Designing a nanobody against a VapC family toxin

The target is a VapC family toxin from a type II toxin-antitoxin system of Hymenobacter, and the sequence shown may cover only one domain of the protein. The site is a largely helical surface with adjoining loops, where nonpolar side chains lie among polar ones.

Target sequence: MSPTLLDTDTLSLLLRQQPTVDSRAYEYMQVQGVLQFSIITYYESLSGLLYRDARQQLRQFQQLVALHEIVPLTTESVAISARIEADLRSRGQSIGPTDTLIAGIALANNLQLATNNTRHFSRIEGLQLVNWTQ

Starting nanobody: QVQLVESGGGLVQAGGSLRLSCAASGYTEDIAIMGWFRQAPGKEREGVAAMYIIIGWRLYADSVKGRFTISRDKGKNTVYLQMDSLKPEDTATYYCAARLEGKTGPKYAHWGQGTQVTVSS

A model of the two together, with the target as the first chain:
Amino acid sequence: MSPTLLDTDTLSLLLRQQPTVDSRAYEYMQVQGVLQFSIITYYESLSGLLYRDARQQLRQFQQLVALHEIVPLTTESVAISARIEADLRSRGQSIGPTDTLIAGIALANNLQLATNNTRHFSRIEGLQLVNWTQ
Amino acid sequence: QVQLVESGGGLVQAGGSLRLSCAASGYTEDIAIMGWFRQAPGKEREGVAAMYIIIGWRLYADSVKGRFTISRDKGKNTVYLQMDSLKPEDTATYYCAARLEGKTGPKYAHWGQGTQVTVSS
Repeated sequence: MSPTLLDTDTLSLLLRQQPTVDSRAYEYMQVQGVLQFSIITYYESLSGLLYRDARQQLRQFQQLVALHEIVPLTTESVAISARIEADLRSRGQSIGPTDTLIAGIALANNLQLATNNTRHFSRIEGLQLVNWTQ
Repeated sequence: QVQLVESGGGLVQAGGSLRLSCAASGYTEDIAIMGWFRQAPGKEREGVAAMYIIIGWRLYADSVKGRFTISRDKGKNTVYLQMDSLKPEDTATYYCAARLEGKTGPKYAHWGQGTQVTVSS
């Protein structure tokens, strides 16, 4: 399996132990070593868990984070995200700002994106997509 | 400093069951993941199941999902692999392995000696 960045929804399914996503993650780790998700996904997942005061799930999330990789924002990834947003806006096809930031991280790091929101991300030229729910 | 000892292998007819055990000893406090691997003659070693020890997450290869169950004893560093509905293609040497907390990547640094499982028709 190629190097892959997990989006927030894919990570959420993994945390809820969805059978297909878990199986894909285990297969991926046997080849690539670690799971990778963006600092944006870290933020979205953490804020949701804190809002719900989900202490057990928060502990589980933080243990997972300690064993895997968070891919940061950089000036390079943000510049890519800005170009994506400008292009999509000029065509009336904007996606949400967190989605463009995630896409920029994936492209800057030569990662494909694991997502089940392929409709939004398919608008981004050069971004390879995979859906671990299937 | 971590020692892993597998047991429970043997010969079983197709459709039968076996339960493998992996006892960890030594400096086990830092074990984050314990996993089962298998290797058939002439094939590469492959992961079968894994468990995140603290949070209890269980992961399985597609080829064994629904037939194999990984579990552990609370209070002991012993992990089990219950193997049901065994098939001849499950024939392999089964290894227990451990990954420690704080290590880069999922490198399993500690391995057992292996236990043979043979499934006959």

Every structure and every shift in binding described here comes from computation, and none has been checked by experiment. Residues are numbered sequentially along each chain, not by an antibody numbering scheme.

In the starting model, the nanobody's CDR2 loop covers much of the site, reaching target residues from L14 to H68. CDR1 rests on target L67, and CDR3 meets both L67 and G33. The framework takes part too, with the backbone of binder residues 47 to 49 hydrogen-bonding to target Y26 and Q30. Each mutant carries one or more swaps in the nanobody and is compared with the working design, the best sequence up to that point.

Mutant 1. Y52K+L59I alters two CDR2 residues. Y52 lies against target L64 and L67 and hydrogen-bonds to H68, while L59 rests on target D22 and Y26. The mutant is predicted to bind much more weakly and is set aside. It has no reliable modelled placement, so its contacts cannot be read. Lysine plausibly makes a poor substitute for a ring beside leucines, and isoleucine branches closer to the backbone than leucine, but either swap could be responsible.

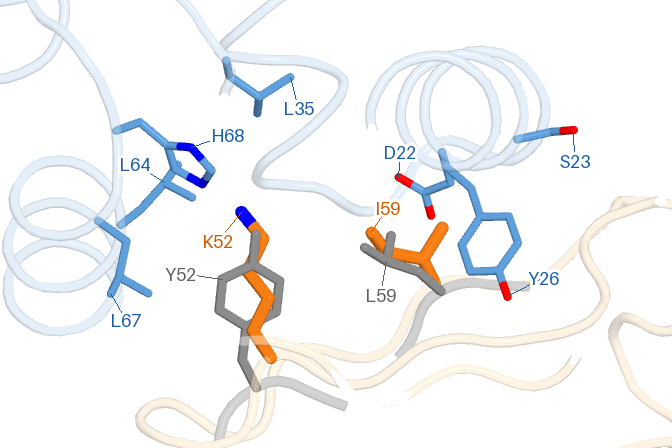
Y52K+L59I near target D22, Y26, L64, L67 and H68, with old side chains in gray, new ones in orange and target residues in blue. Dashes in these pictures mark polar contacts in a single prediction; the description keeps to bonds found in a majority of the models.

Mutant 2. E101S shortens and neutralizes a CDR3 glutamate that only grazes target L67. It comes out behind in the prediction, and the glutamate stays. The model cannot position this mutant with confidence, and so faint an original contact does not explain the loss.

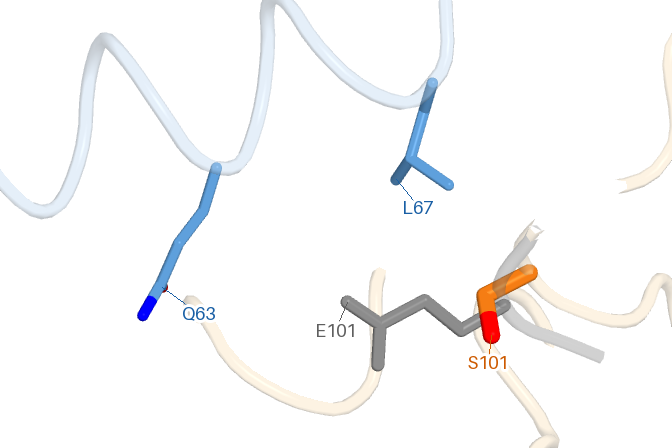
E101S beside target Q63 and L67.

Mutant 3. I55K+W57Y returns to CDR2, where I55 leans on target Q60 and Q63 and W57 covers target L14, L15, Q17 and L64. The result is a large predicted loss, and neither swap is kept. No dependable structure of the complex emerges. A new charge at position 55 or a hydroxyl near the target's leucines could be costly, though the pair does not separate these possibilities.

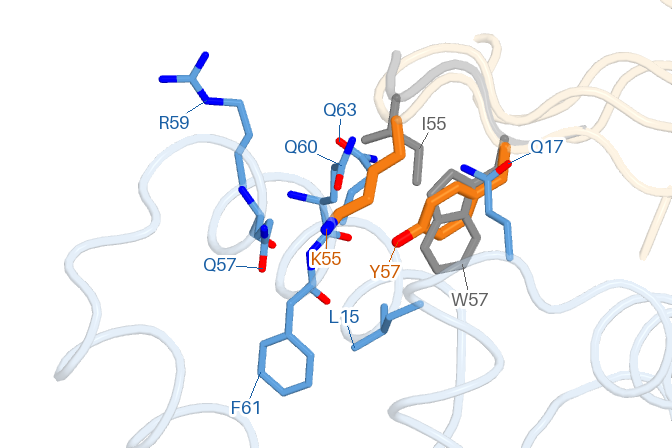
I55K+W57Y laid onto the earlier design's pose, with target residues including L15, Q17, Q60 and Q63.

Mutant 4. I54V+W57F makes two CDR2 side chains smaller. I54 just brushes target Q63, and W57 sits over target L14, L15, Q17 and L64. This mutant is predicted to bind much more tightly and becomes the working design. V54 now settles against Q63, and F57 meets L15, Q17 and Q60, although binder I33 loses its contact with target L67 in this model. Smaller groups that remain nonpolar may let the loop seat better. Phenylalanine also lacks the hydroxyl of the tyrosine in mutant 3, but the accompanying swaps differ, so the credit belongs to the pair.

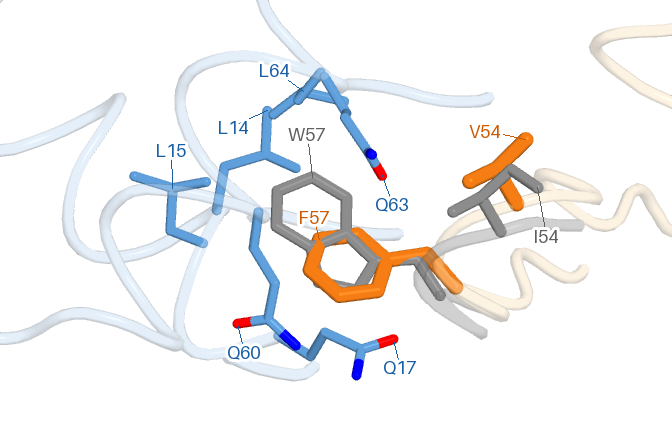
I54V+W57F among target L14, L15, Q17, Q60, Q63 and L64.

Mutant 5. E101S is made in the new working design, where the CDR3 glutamate has no lasting contact with the target. The swap gives a predicted gain and is carried forward. S101 only skims target L67, too little to account for the improvement. Since the same swap came out behind in mutant 2, its effect appears to depend on the rest of the binder, here the altered CDR2.

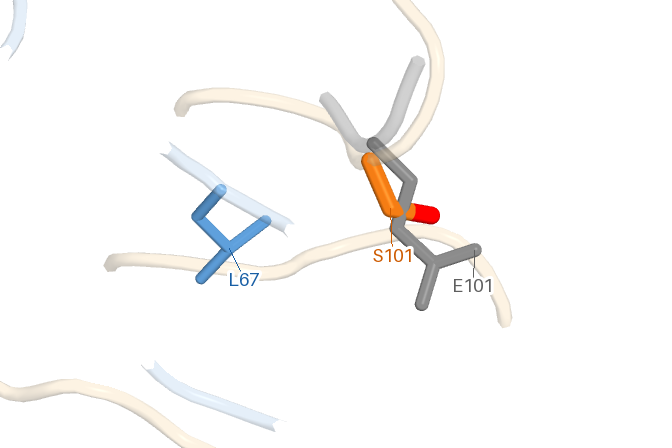
E101S next to target L67.

Mutant 6. A32P puts a rigid residue into CDR1, where alanine rests against target L67. By the model, the mutant is less likely to bind, so it is dropped. Proline keeps the L67 contact. Binder Y52 adds packing against target H68, and binder K65 and R99 gain hydrogen bonds to target S23 and the G33 backbone, respectively, while V54 leaves target Q63. Proline's restricted backbone may shift the way the loops sit, and the added contacts evidently do not compensate.

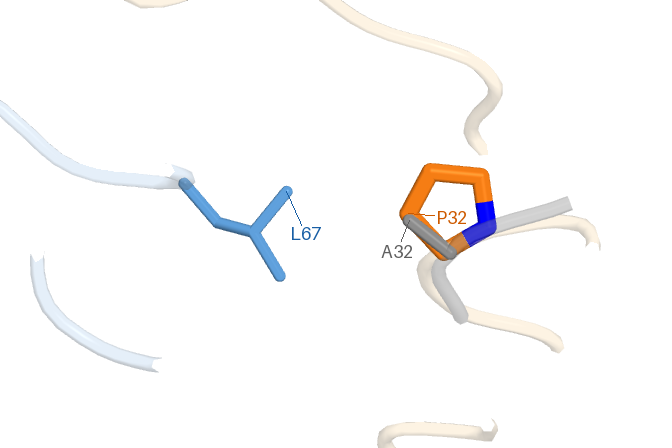
A32P beside target L67.

Mutant 7. L59W+P106S enlarges the CDR2 leucine lying on target D22 and Y26 and replaces the CDR3 proline that meets target G33. The pair is predicted to destabilize the complex greatly and is discarded. The binder's position becomes uncertain. Tryptophan may be too large for the space beside Y26, and serine may loosen CDR3, but neither effect is isolated.

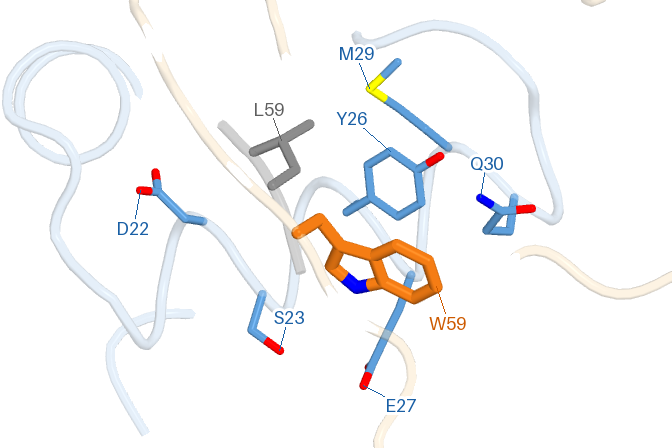
L59W with target D22, S23, Y26, E27, M29 and Q30.

Mutant 8. Y52L+L59F exchanges aromatic and aliphatic character at two CDR2 positions. Y52 contacts target L64, L67 and H68, and L59 contacts target D22 and Y26. The mutant comes out far behind in the prediction, leaving the working design unchanged. Again the model offers no trustworthy arrangement. Leucine cannot supply the tyrosine's hydrogen bond to H68, and a ring may fit poorly at position 59, so staying hydrophobic seems not to be enough.

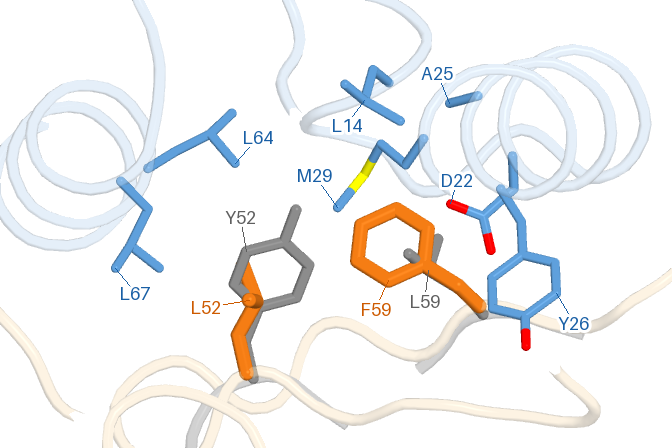
Y52L+L59F near target residues including D22, Y26, M29, L64 and L67.

Mutant 9. A32G+K107F removes the CDR1 methyl group that touches target L67 and replaces a CDR3 lysine that has no regular partner on the target. The mutant is predicted to bind more tightly, and both swaps join the working design. G32 keeps only a faint contact with L67, but F107 lies across target M29, G33, V34 and H68, and binder L59 now reaches M29 as well. Binder D62 loses its salt bridge to target R24, and binder K65 its hydrogen bond to the target P19 backbone. Burial of a largely nonpolar patch by the new ring is the likeliest reason for the gain, although glycine may contribute.

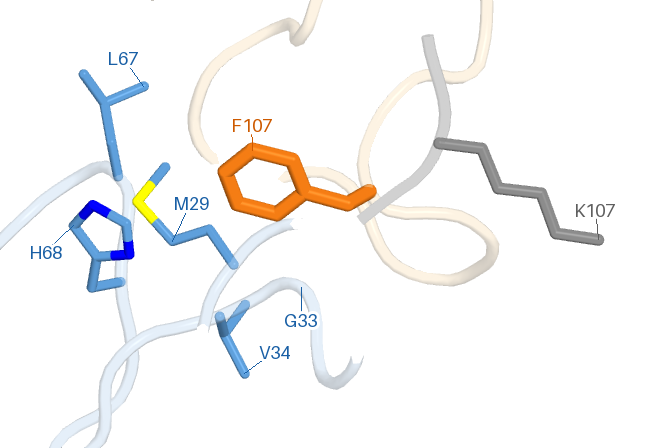
K107F with target M29, G33, V34, L67 and H68.

Mutant 10. A50F+L59H places two rings in CDR2, where A50 touches target Y26 and L59 touches target D22, Y26 and M29. A large predicted loss follows, and the pair is not retained. F50 contacts Y26 and M29, while H59 keeps only D22 and Y26. The backbone hydrogen bonds from binder V48 and A49 to Y26 give way to bonds from G47 and A61, and F57 loses target Q60. This rearrangement suggests that the added bulk crowds Y26 and disturbs the fit around it.

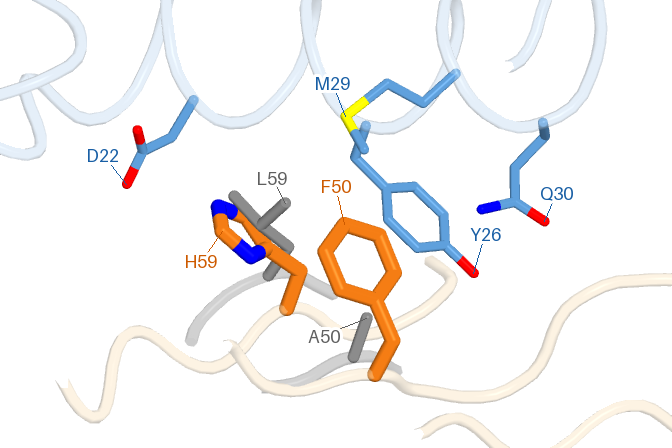
A50F+L59H around target D22, Y26, M29 and Q30.

Mutant 11. I33Y+G102I enlarges a residue in each of CDR1 and CDR3. In the working design, I33 is once more against target L67, and G102 lightly touches target A66. The model makes this mutant far less likely to bind, and it is set aside. Y33 only brushes target Y26, M29 and L67, and I102 finds no consistent partner. Binder K103 gains contacts with target A66, L67 and H68, but both L59 and F107 lose target M29. The larger side chains may push the binder off that methionine.

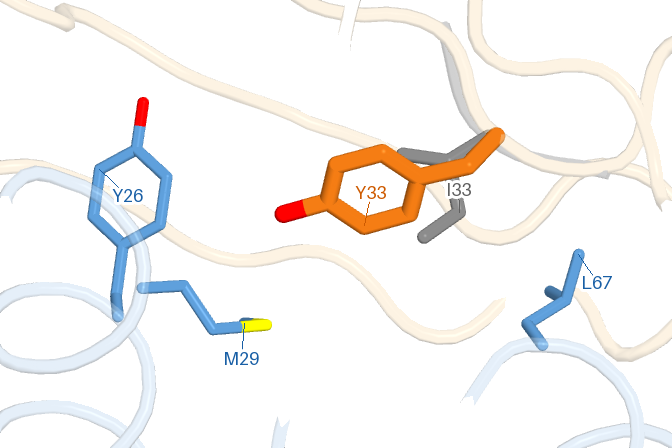
I33Y near target Y26, M29 and L67.

Mutant 12. L59I alone changes the branching of the CDR2 side chain that spans target D22, Y26 and M29. It is predicted to bind much more weakly, so leucine remains. The complex can no longer be modelled with confidence. Because the two residues have the same size and similar hydrophobicity, shape or backbone preference is the probable cause. This swap could by itself account for the loss in mutant 1.

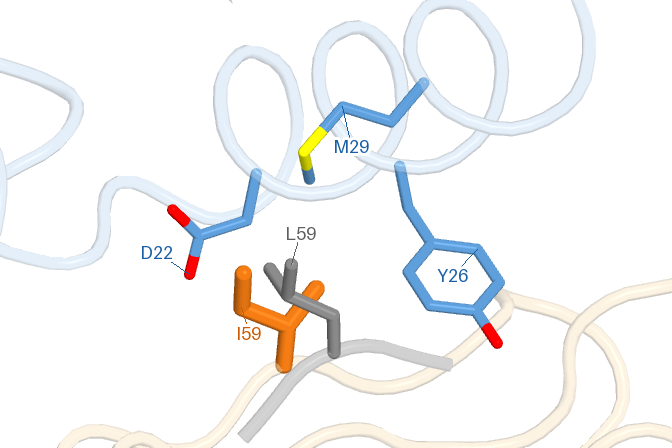
L59I beside target D22, Y26 and M29.

Mutant 13. G32P+F107E changes the CDR1 glycine that grazes target L67 and the CDR3 ring that covers target M29, G33, V34 and H68. The prediction puts it far behind, and both swaps are dropped. P32 sits against L67, but E107 makes no lasting contact and binder L59 loses M29. The polar links from binder D62 to target R24 and from K65 to target P19 return, and R99 bonds to the target G33 backbone, without making up the deficit. A carboxylate probably suits the nonpolar patch poorly, though proline was already unfavorable in mutant 6 and may share the blame.

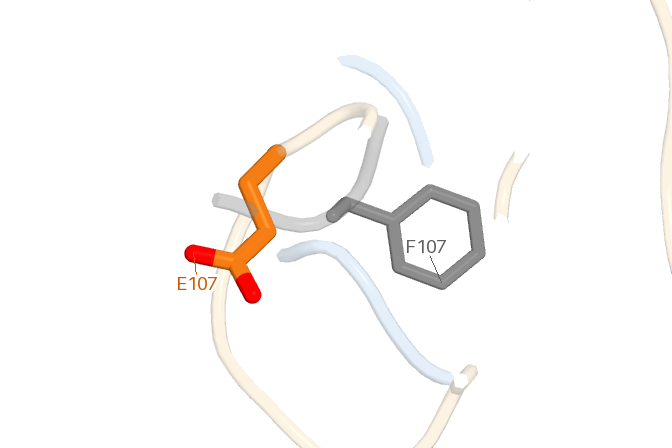
F107E, with the old binder laid onto the new pose and no target residue near enough to be drawn.

Mutant 14. R99D+T104N alters CDR3, where R99 hydrogen-bonds to the backbone of target L67 and T104 has no regular target contact. The mutant is predicted to destabilize the complex strongly and is not kept. The nanobody adopts a different pose, with D99 just touching target L15 and L64 and N104 just touching target R52. Aspartate cannot donate a side-chain hydrogen bond as arginine does, so the pair may remove an anchor that helps orient the binder.

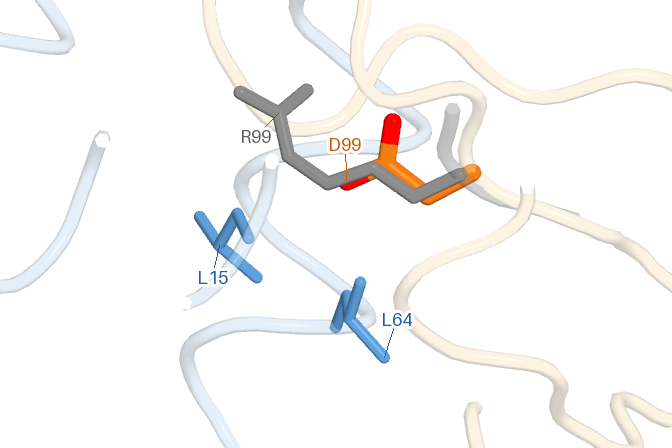
R99D near target L15 and L64, with the old binder laid onto the new pose.

Mutant 15. R58N+L59F changes neighbors in CDR2. R58 skims target Q17 and D22, and L59 lies on target D22, Y26 and M29. The outcome is a predicted loss, and the working design stands. N58 retains only a light touch on Q17. F59 keeps D22 and Y26 but reaches target L14 in place of M29, and binder F107 also loses M29, while R99 adds packing on target L67. The ring seems to fit less well than leucine, in line with the other replacements at 59, although R58N may also matter.

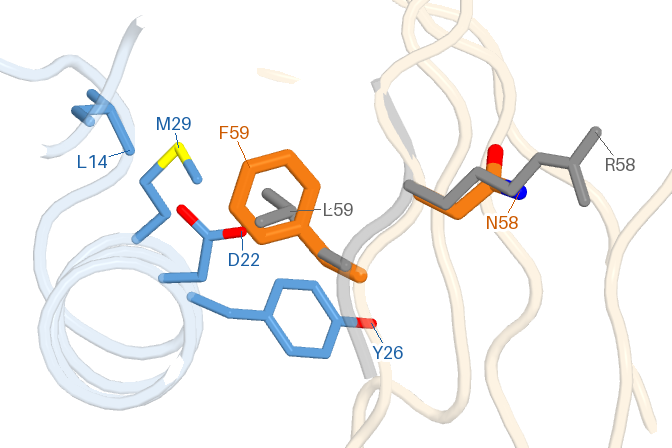
R58N+L59F with target L14, D22, Y26 and M29.

The best design overall is mutant 9, which differs from the start by A32G+I54V+W57F+E101S+K107F. It is predicted to bind much more tightly than the starting nanobody, and its interface is modelled with confidence.

Final nanobody: QVQLVESGGGLVQAGGSLRLSCAASGYTEDIGIMGWFRQAPGKEREGVAAMYIVIGFRLYADSVKGRFTISRDKGKNTVYLQMDSLKPEDTATYYCAARLSGKTGPFYAHWGQGTQVTVSS

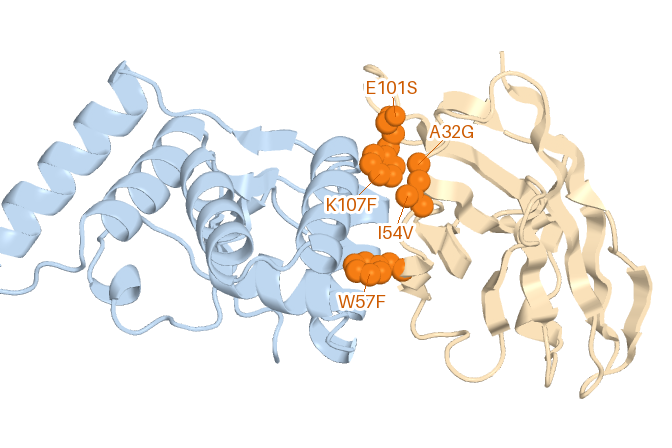
The whole final complex, with the target in pale blue, the binder in pale orange and the side chains that differ from the start as orange spheres.

The predictions favor a binder that covers this target's nonpolar patches with closely fitted side chains. Around target Y26, they favor a small alanine at binder position 50, framework backbone hydrogen bonds to Y26 and Q30, and above all leucine at 59, since every mutant replacing it comes out behind. Over target L15, Q17, Q60, Q63 and L64, the preferred set is nonpolar V54, I55 and F57. Target L67 and its neighbors are held by binder I33, the ring and hydroxyl of Y52, and a hydrogen bond from R99. Target M29, G33, V34 and H68 suit an aromatic ring at 107, favored together with glycine at 32. Serine at 101 helps only in the setting of the altered CDR2.

The predictions disfavor proline at 32 and isoleucine at 59, each tested alone. On the weaker evidence of paired swaps, they also disfavor added bulk at 33, 50, 59 or 102, lysine at 52 or 55, and acidic residues at 99 or 107. Preserving the nonpolar fit, particularly around target Y26 and M29, appears to count for more than adding polar contacts at the rim.